Designing a minibinder against an SRPBCC family protein

The target is an SRPBCC family protein from Bacillaceae.

Target sequence: MIEIKNSVIIHSNKDQVFNYLCDFENFPYWNYSVSKVEKLNKTNNNGYELYGIYRNSSGPRYEEGFIKNLKRGERIVFTINGGWFPYEVEYNLSGKENKIELTNLARLYPNLIKYVPLLLAKNQLKRAVGQNLNVLKETLEQA

Starting binder: SVHRKNGLAAQRYFTPDQLQRQIDNTDDLTPEERAVLETVLRYLRELPDDAELTEEERDFVEEFSELMRFFFPDQ

Predicted complex (target, then binder):
Amino acid sequence: MIEIKNSVIIHSNKDQVFNYLCDFENFPYWNYSVSKVEKLNKTNNNGYELYGIYRNSSGPRYEEGFIKNLKRGERIVFTINGGWFPYEVEYNLSGKENKIELTNLARLYPNLIKYVPLLLAKNQLKRAVGQNLNVLKETLEQA
Amino acid sequence: SVHRKNGLAAQRYFTPDQLQRQIDNTDDLTPEERAVLETVLRYLRELPDDAELTEEERDFVEEFSELMRFFFPDQ
Repeated sequence: MIEIKNSVIIHSNKDQVFNYLCDFENFPYWNYSVSKVEKLNKTNNNGYELYGIYRNSSGPRYEEGFIKNLKRGERIVFTINGGWFPYEVEYNLSGKENKIELTNLARLYPNLIKYVPLLLAKNQLKRAVGQNLNVLKETLEQA
Repeated sequence: SVHRKNGLAAQRYFTPDQLQRQIDNTDDLTPEERAVLETVLRYLRELPDDAELTEEERDFVEEFSELMRFFFPDQ
């Protein structure tokens, strides 16, 4: 398991940040490689609604995921059956008024073959996620 | 024919020396993480010539090399 953590401060309303973030059809607007995220209108074996994730450049072209855990205004855990490896992203919101900290914690579960490239690329991946969070910050602060 | 392709496309496989360089260029490795990387490095260095690889060894090297080239394409 590999963990990648990033944080950003967003000067906006906490409910607005959470509502934008939990609408995963917004992902293409702030995630560089993602071209579309859509609800698939079906559920997995545990009753979670499935999402399709499409990429047009970097990364797997198609992945499926679901919201594993949601605490409104505070936390979202999105679990992905990744095309290369399973992973999950945990978003946490904290703070008050116009100073919201968003933390992105990615947990990657590669096999041994994929563990080595991912471990060596960890800082590259951390920087890419950090840049995506900066775009999210700018998008929400302009609202 | 396969051997010729590998020889002519010297960058088809991510080599043990290329892996060593990436390990050397990576900061903040724990002792446990370093041990895994060095185990894989030793495995790759001990592999036979391409023509003598088993199917499992070939699949490992090809998949490993593909992902390494994705993240480190300037090799």

Every structure and outcome here is a computer prediction, and none has been measured in a laboratory.

1. Q: Is the target predicted to be bound less tightly after the binder swaps L67V and F72L? A: Yes, far less tightly. In the starting design, L67 in helix 4 lies against target W84, K114 and P117, and F72, in the following loop, covers target L120 and A121. The variant cannot be placed reliably on the target. Both replacements are smaller, so lost hydrophobic coverage is a plausible cause. The starting design remains the incumbent, the best so far.

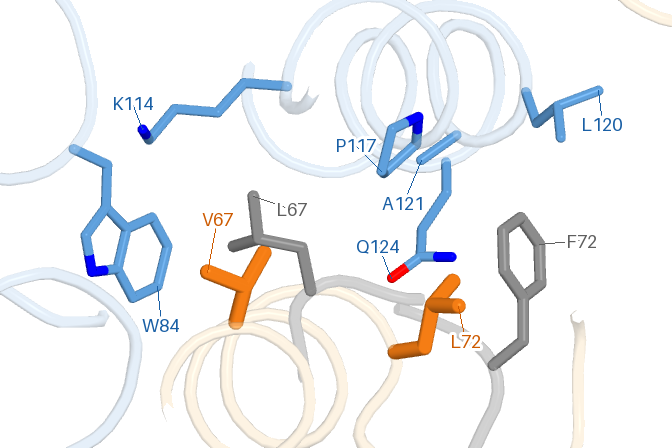
L67V and F72L laid onto the earlier pose near target W84, K114, P117, L120 and A121, with old side chains gray, new ones orange and target residues blue. In every panel, a dashed line is a polar contact in that particular model; the description keeps to bonds found in a majority of the models.

2. Q: Is the A51E, E63Q candidate worth pursuing for binding? A: Yes, it is predicted to bind better. Loop position 51 makes no lasting contact as either residue. In helix 4, E63 touches target I113 and forms a salt bridge with target K114; neutral Q63 keeps only the I113 contact. The bridge appears dispensable, but the contacts do not explain the gain. Both swaps are carried forward in the new incumbent.

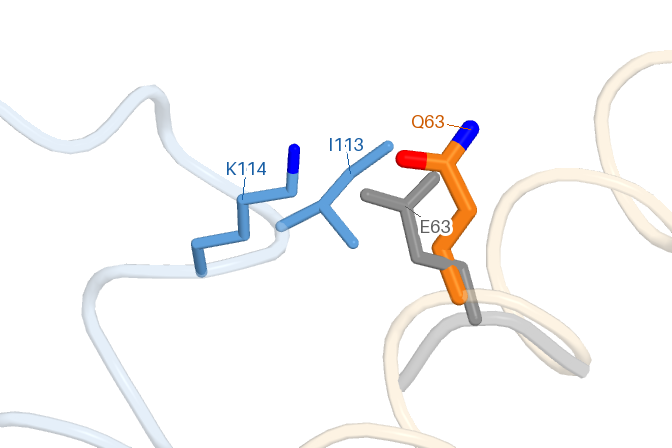
E63Q beside target I113 and K114.

3. Q: Claim: the P16V, T54D candidate is a better binder than the incumbent. Agree or disagree? A: Disagree; it is predicted to bind worse. Neither position 16 in helix 2 nor loop position 54 steadily touches the target, before or after. Elsewhere, binder Q22 replaces T26 against target L120. The swaps may act through the binder's own fold, but the contacts offer no clear reason. The incumbent stays.

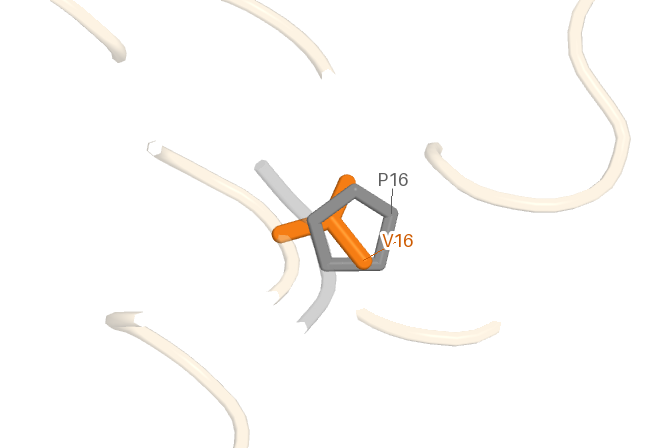
P16V, with no target residue close enough to be drawn.

4. Q: What is the expected affinity change for E33M with M68I? A: A large decrease. In helix 3, M33 rests on target L119 just as E33 does. In helix 4, M68 spans target P117 and L120, whereas the shorter, branched I68 reaches only P117. Binder E66 gains a hydrogen bond to target W84, but losing methionine's flexible reach may matter more. Neither swap is kept.

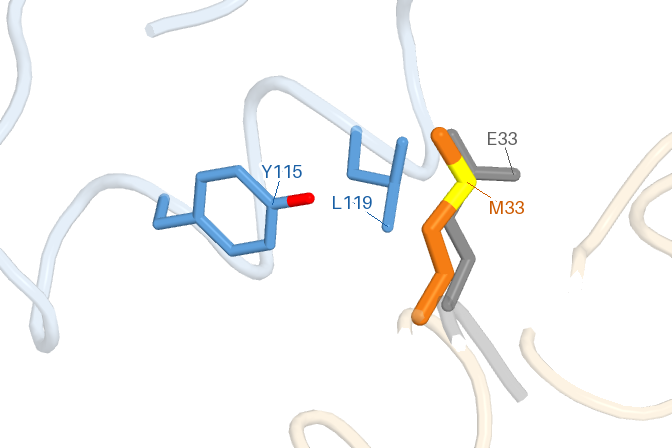
E33M beside target Y115 and L119.

5. Q: Does the prediction show looser binding after F60V and F71I? A: Yes, much looser. Both sit in helix 4. V60 retains the contact F60 makes with target I113. F71 lies across target P117, L118, A121 and L125, with a backbone hydrogen bond to target Q124; I71 loses L125 and that bond. Binder M68 also leaves target L120, though I23 arrives there. The broad ring at 71 may cover a surface that isoleucine cannot. The incumbent holds.

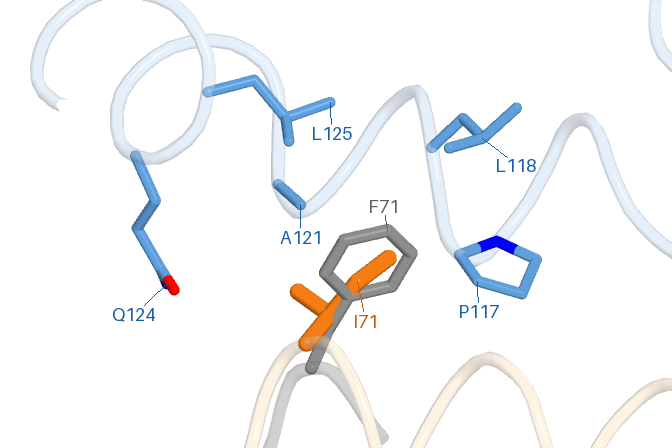
F71I among target P117, L118, A121, Q124 and L125.

6. Q: Is Q63E with F71H worth pursuing for binding? A: No, its predicted binding is far worse. E63 restores the salt bridge to target K114. H71 keeps target P117 and A121 but loses L118, L125 and the bond to Q124. Histidine is aromatic, yet smaller and more polar than phenylalanine, which probably suits these leucines poorly. The recovered salt bridge does not rescue the candidate, and it is dropped.

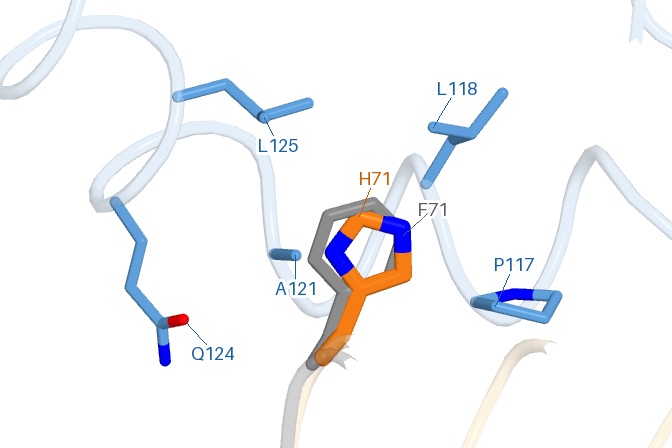
F71H among target P117, L118, A121, Q124 and L125.

7. Q: Claim: T26G with V36I binds better than the incumbent. Agree or disagree? A: Disagree; the modelled binding is worse. Loop residue T26 touches target L120, a contact that glycine gives up. In helix 3, I36 meets target Y115 as V36 does. Binder Q22 moves onto L120, while D28 and E66 gain hydrogen bonds to target N123 and W84. A more flexible loop might outweigh these additions. The incumbent is unchanged.

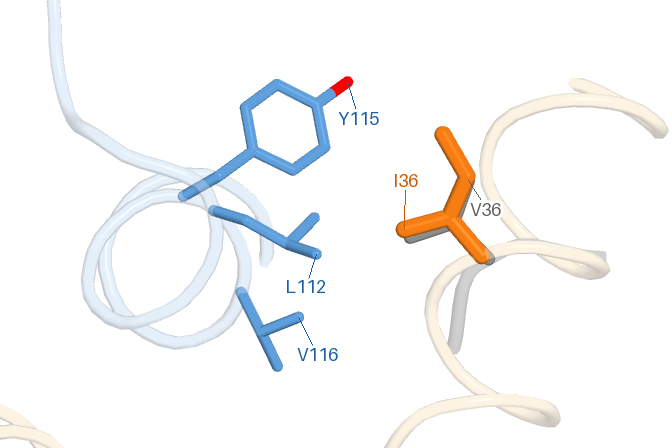
V36I beside target L112, Y115 and V116.

8. Q: How is affinity expected to change with F64E and F70R? A: It falls sharply. In helix 4, F64 covers target V116 and P117, while E64 keeps only P117. F70 lies on target S58, G59 and W84, but R70 merely grazes W84. Contacts also shift, with binder N6, F14 and Q22 engaging and T26, L29 and L37 each losing a partner. Placing charges on largely nonpolar surfaces is a likely cost. Both swaps are discarded.

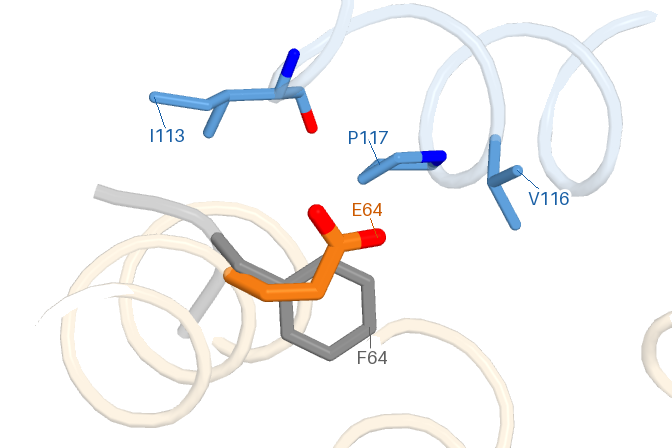
F64E beside target I113, V116 and P117.

9. Q: Is the target expected to be held less tightly after L29F and F72W? A: No, about equally tightly. Both are loop positions. F29 keeps the contact L29 makes with target L119 and adds L120, while W72 covers target L120 and A121 as F72 does. Binder T26 leaves L120, and F71 trades target P117 for Q124. Larger aromatics seem to fit here without a net benefit, so the incumbent stays.

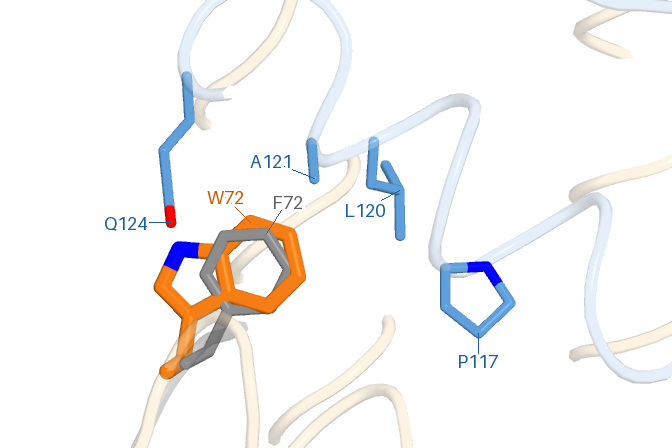
F72W beside target P117, L120, A121 and Q124.

10. Q: Does Q63N with F70R merit pursuit for binding? A: No, it is computed to bind far worse. N63, a methylene shorter than glutamine, no longer holds target I113. R70 meets target W84 but loses S58 and G59. Arginine can stack on tryptophan, yet apparently cannot match the coverage of phenylalanine here. Either loss could contribute, and neither swap is kept.

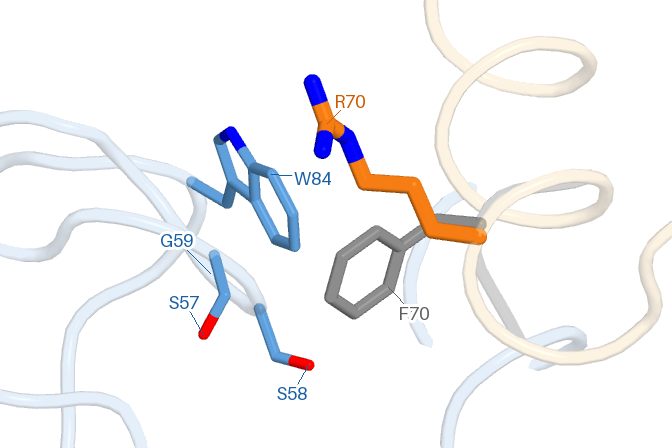
F70R beside target S57, S58, G59 and W84.

11. Q: Claim: F70M with F71I improves on the incumbent's binding. Agree or disagree? A: Disagree; predicted binding is far worse. M70 keeps target W84 but loses S58 and G59. I71 keeps target P117 and A121 but loses L118, L125 and the bond to Q124. Both replacements are nonpolar, which suggests that the end of helix 4 needs the rings' size and shape as well as their hydrophobicity. The incumbent remains.

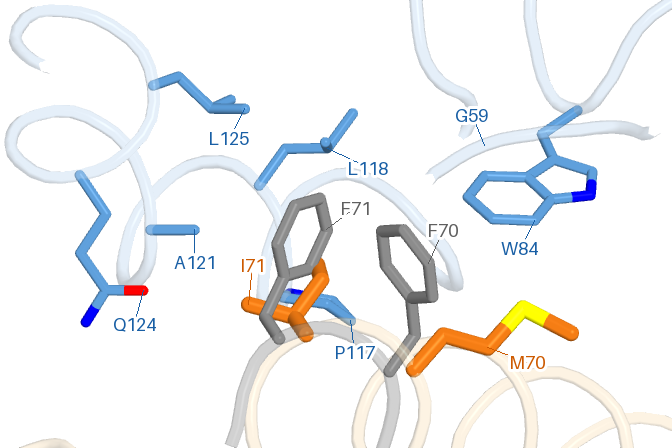
F70M and F71I near target G59, W84, P117, L118, A121, Q124 and L125.

12. Q: What affinity change is expected for K5R with A10L? A: An increase. Both lie in helix 1, where neither original residue steadily touches the target. R5 still does not, but L10 reaches target L120. Binder L19 also meets L120, Q22 hydrogen-bonds to its backbone, and N6 touches target V116. Meanwhile binder T26, L29 and V40 loosen from L120, L119 and V116, respectively. The longer leucine plausibly helps enclose L120, though its effect is not separated from that of K5R. Both swaps enter the new incumbent.

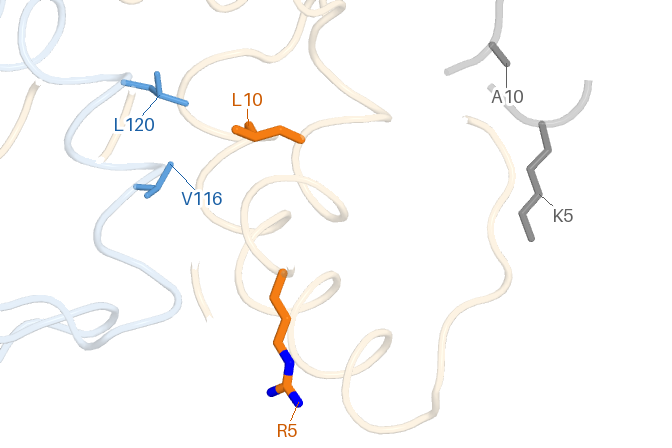
K5R and A10L, with the old binder laid onto the new pose and target V116 and L120 drawn.

13. Q: Is binding predicted to weaken after L37N and M68L? A: Yes, greatly. In helix 3, L37 touches target L119 and L120, while polar N37 keeps only L119. L68 meets target P117 as M68 does in this incumbent. Binder L29 and V36 gain L119 and F72 gains target Q124, but F71 loses its backbone bond to Q124. An amide probably fits poorly against the target's leucines. The candidate is set aside.

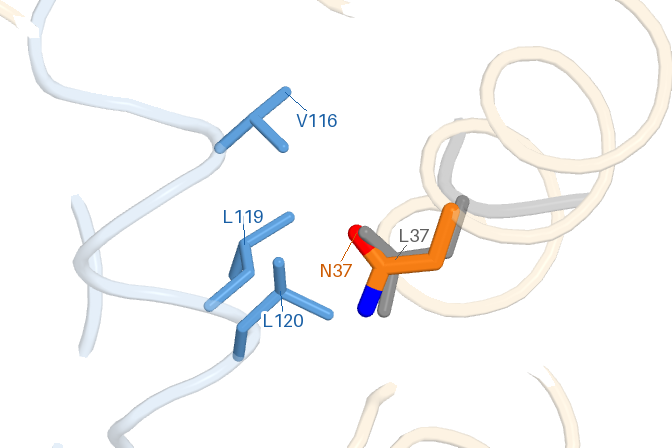
L37N beside target V116, L119 and L120.

14. Q: Is L29Y with F72A worth taking further for binding? A: No, it is expected to bind much worse. L29 now only brushes target L119 and K122; Y29 sits against both and hydrogen-bonds to the L119 backbone. A72, however, loses target L120 and A121. Binder F14 replaces L19 on L120, and N25 and D27 lose backbone bonds to target N123. Removing the ring at 72 may cost more than tyrosine adds. The incumbent stands.

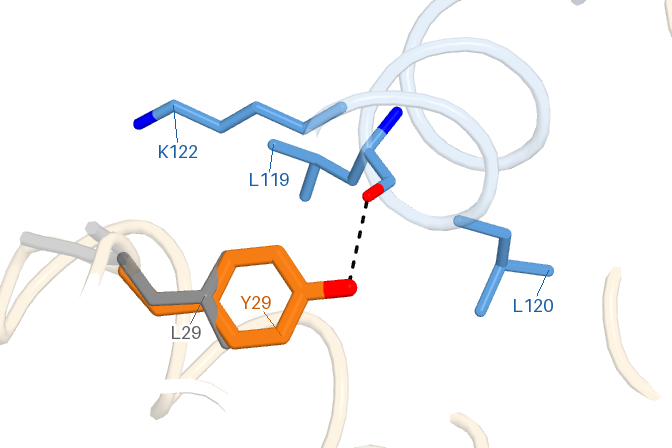
L29Y beside target L119, L120 and K122.

15. Q: Claim: the N25S, L67W candidate outbinds the incumbent. Agree or disagree? A: Disagree; it is modelled as far weaker. In helix 2, S25 preserves the backbone bond to target N123. W67 keeps target W84, K114 and P117 but trades L118 for F85. Binder E66 loses its hydrogen bond and packing with W84, and D28 leaves target K126. The bulky indole may crowd a site that leucine already fills. Neither swap is adopted.

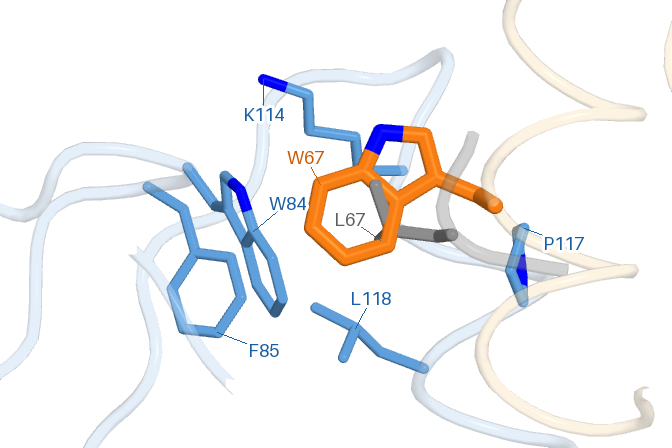
L67W among target W84, F85, K114, P117 and L118.

16. Q: What is the expected affinity change for L37F with F72L? A: A decrease. F37 retains target L119 and L120, and L72 retains L120 and A121 while adding target Q124. Yet binder L10 and L19 lose L120 as F14 moves in, and D28 leaves target K126. The swaps keep their own partners, so the cost may lie in disturbed packing around L120. The incumbent is retained.

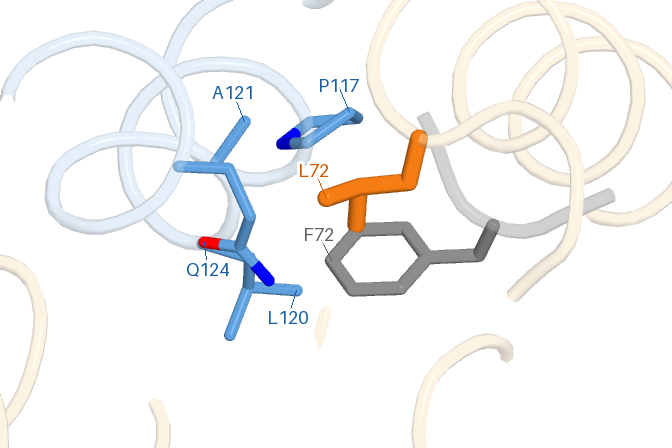
F72L beside target P117, L120, A121 and Q124.

17. Q: Is the target predicted to be bound less tightly after F64L and F71I? A: Yes, far less tightly. L64 keeps target P117 but exchanges V116 for I113 and K114. I71 keeps target A121 and the bond to Q124 and gains P117, but loses L118 and L125. Binder Q63 and L67 slip off I113 and P117, respectively. Isoleucine again misses L125, suggesting that the ring's reach matters, although F64L may share the blame. The incumbent stays.

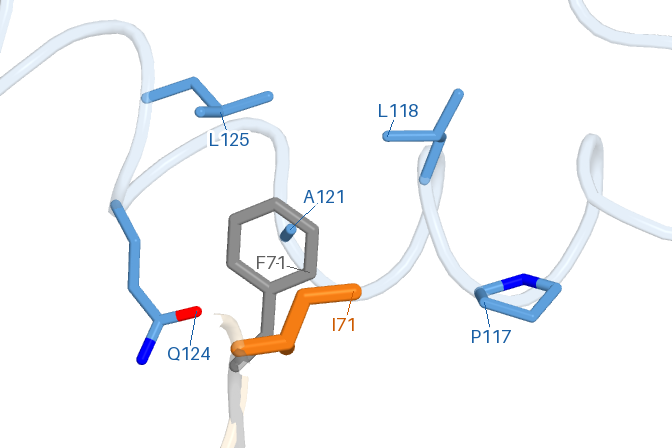
F71I among target P117, L118, A121, Q124 and L125.

The best design overall is candidate 12, carrying K5R, A10L, A51E and E63Q. It is predicted to bind far better than the starting design, with a confidently modelled interface.

Final binder: SVHRRNGLALQRYFTPDQLQRQIDNTDDLTPEERAVLETVLRYLRELPDDEELTEEERDFVEQFSELMRFFFPDQ

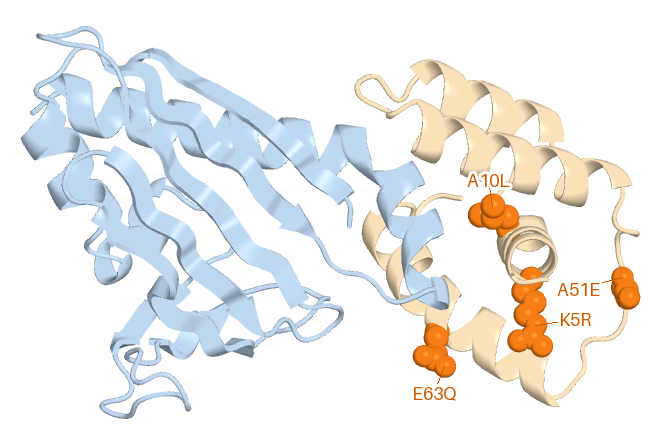
The final complex, with the target pale blue, the binder pale orange and side chains that differ from the start as orange spheres.

The predictions favor broad hydrophobic coverage of the target's helical stretch from I113 to L125 and of nearby W84. Because swaps come in pairs, each position's preference is an inference. Binder helix 4 carries much of the interface: F60 on target I113, F64 on V116 and P117, M68 on P117, a medium-sized L67 between W84 and P117, F70 on S58, G59 and W84, and F71 on L118, A121 and L125. Position 72 favors a large aromatic over target L120 and A121, and position 63 appears to suit glutamine, with no need for a salt bridge to target K114.

Binder L10, L19 and L37 supply aliphatic packing around target L120. At the polar edge, binder Q22 bonds to the L120 backbone, N25 and D27 to target N123, and E66 to target W84, while D28 and E33 form salt bridges with target K126 and K122. The predictions argue against charges at binder positions 64 and 70, a polar residue at 37, smaller side chains at 70 through 72, and either shrinking or enlarging L67.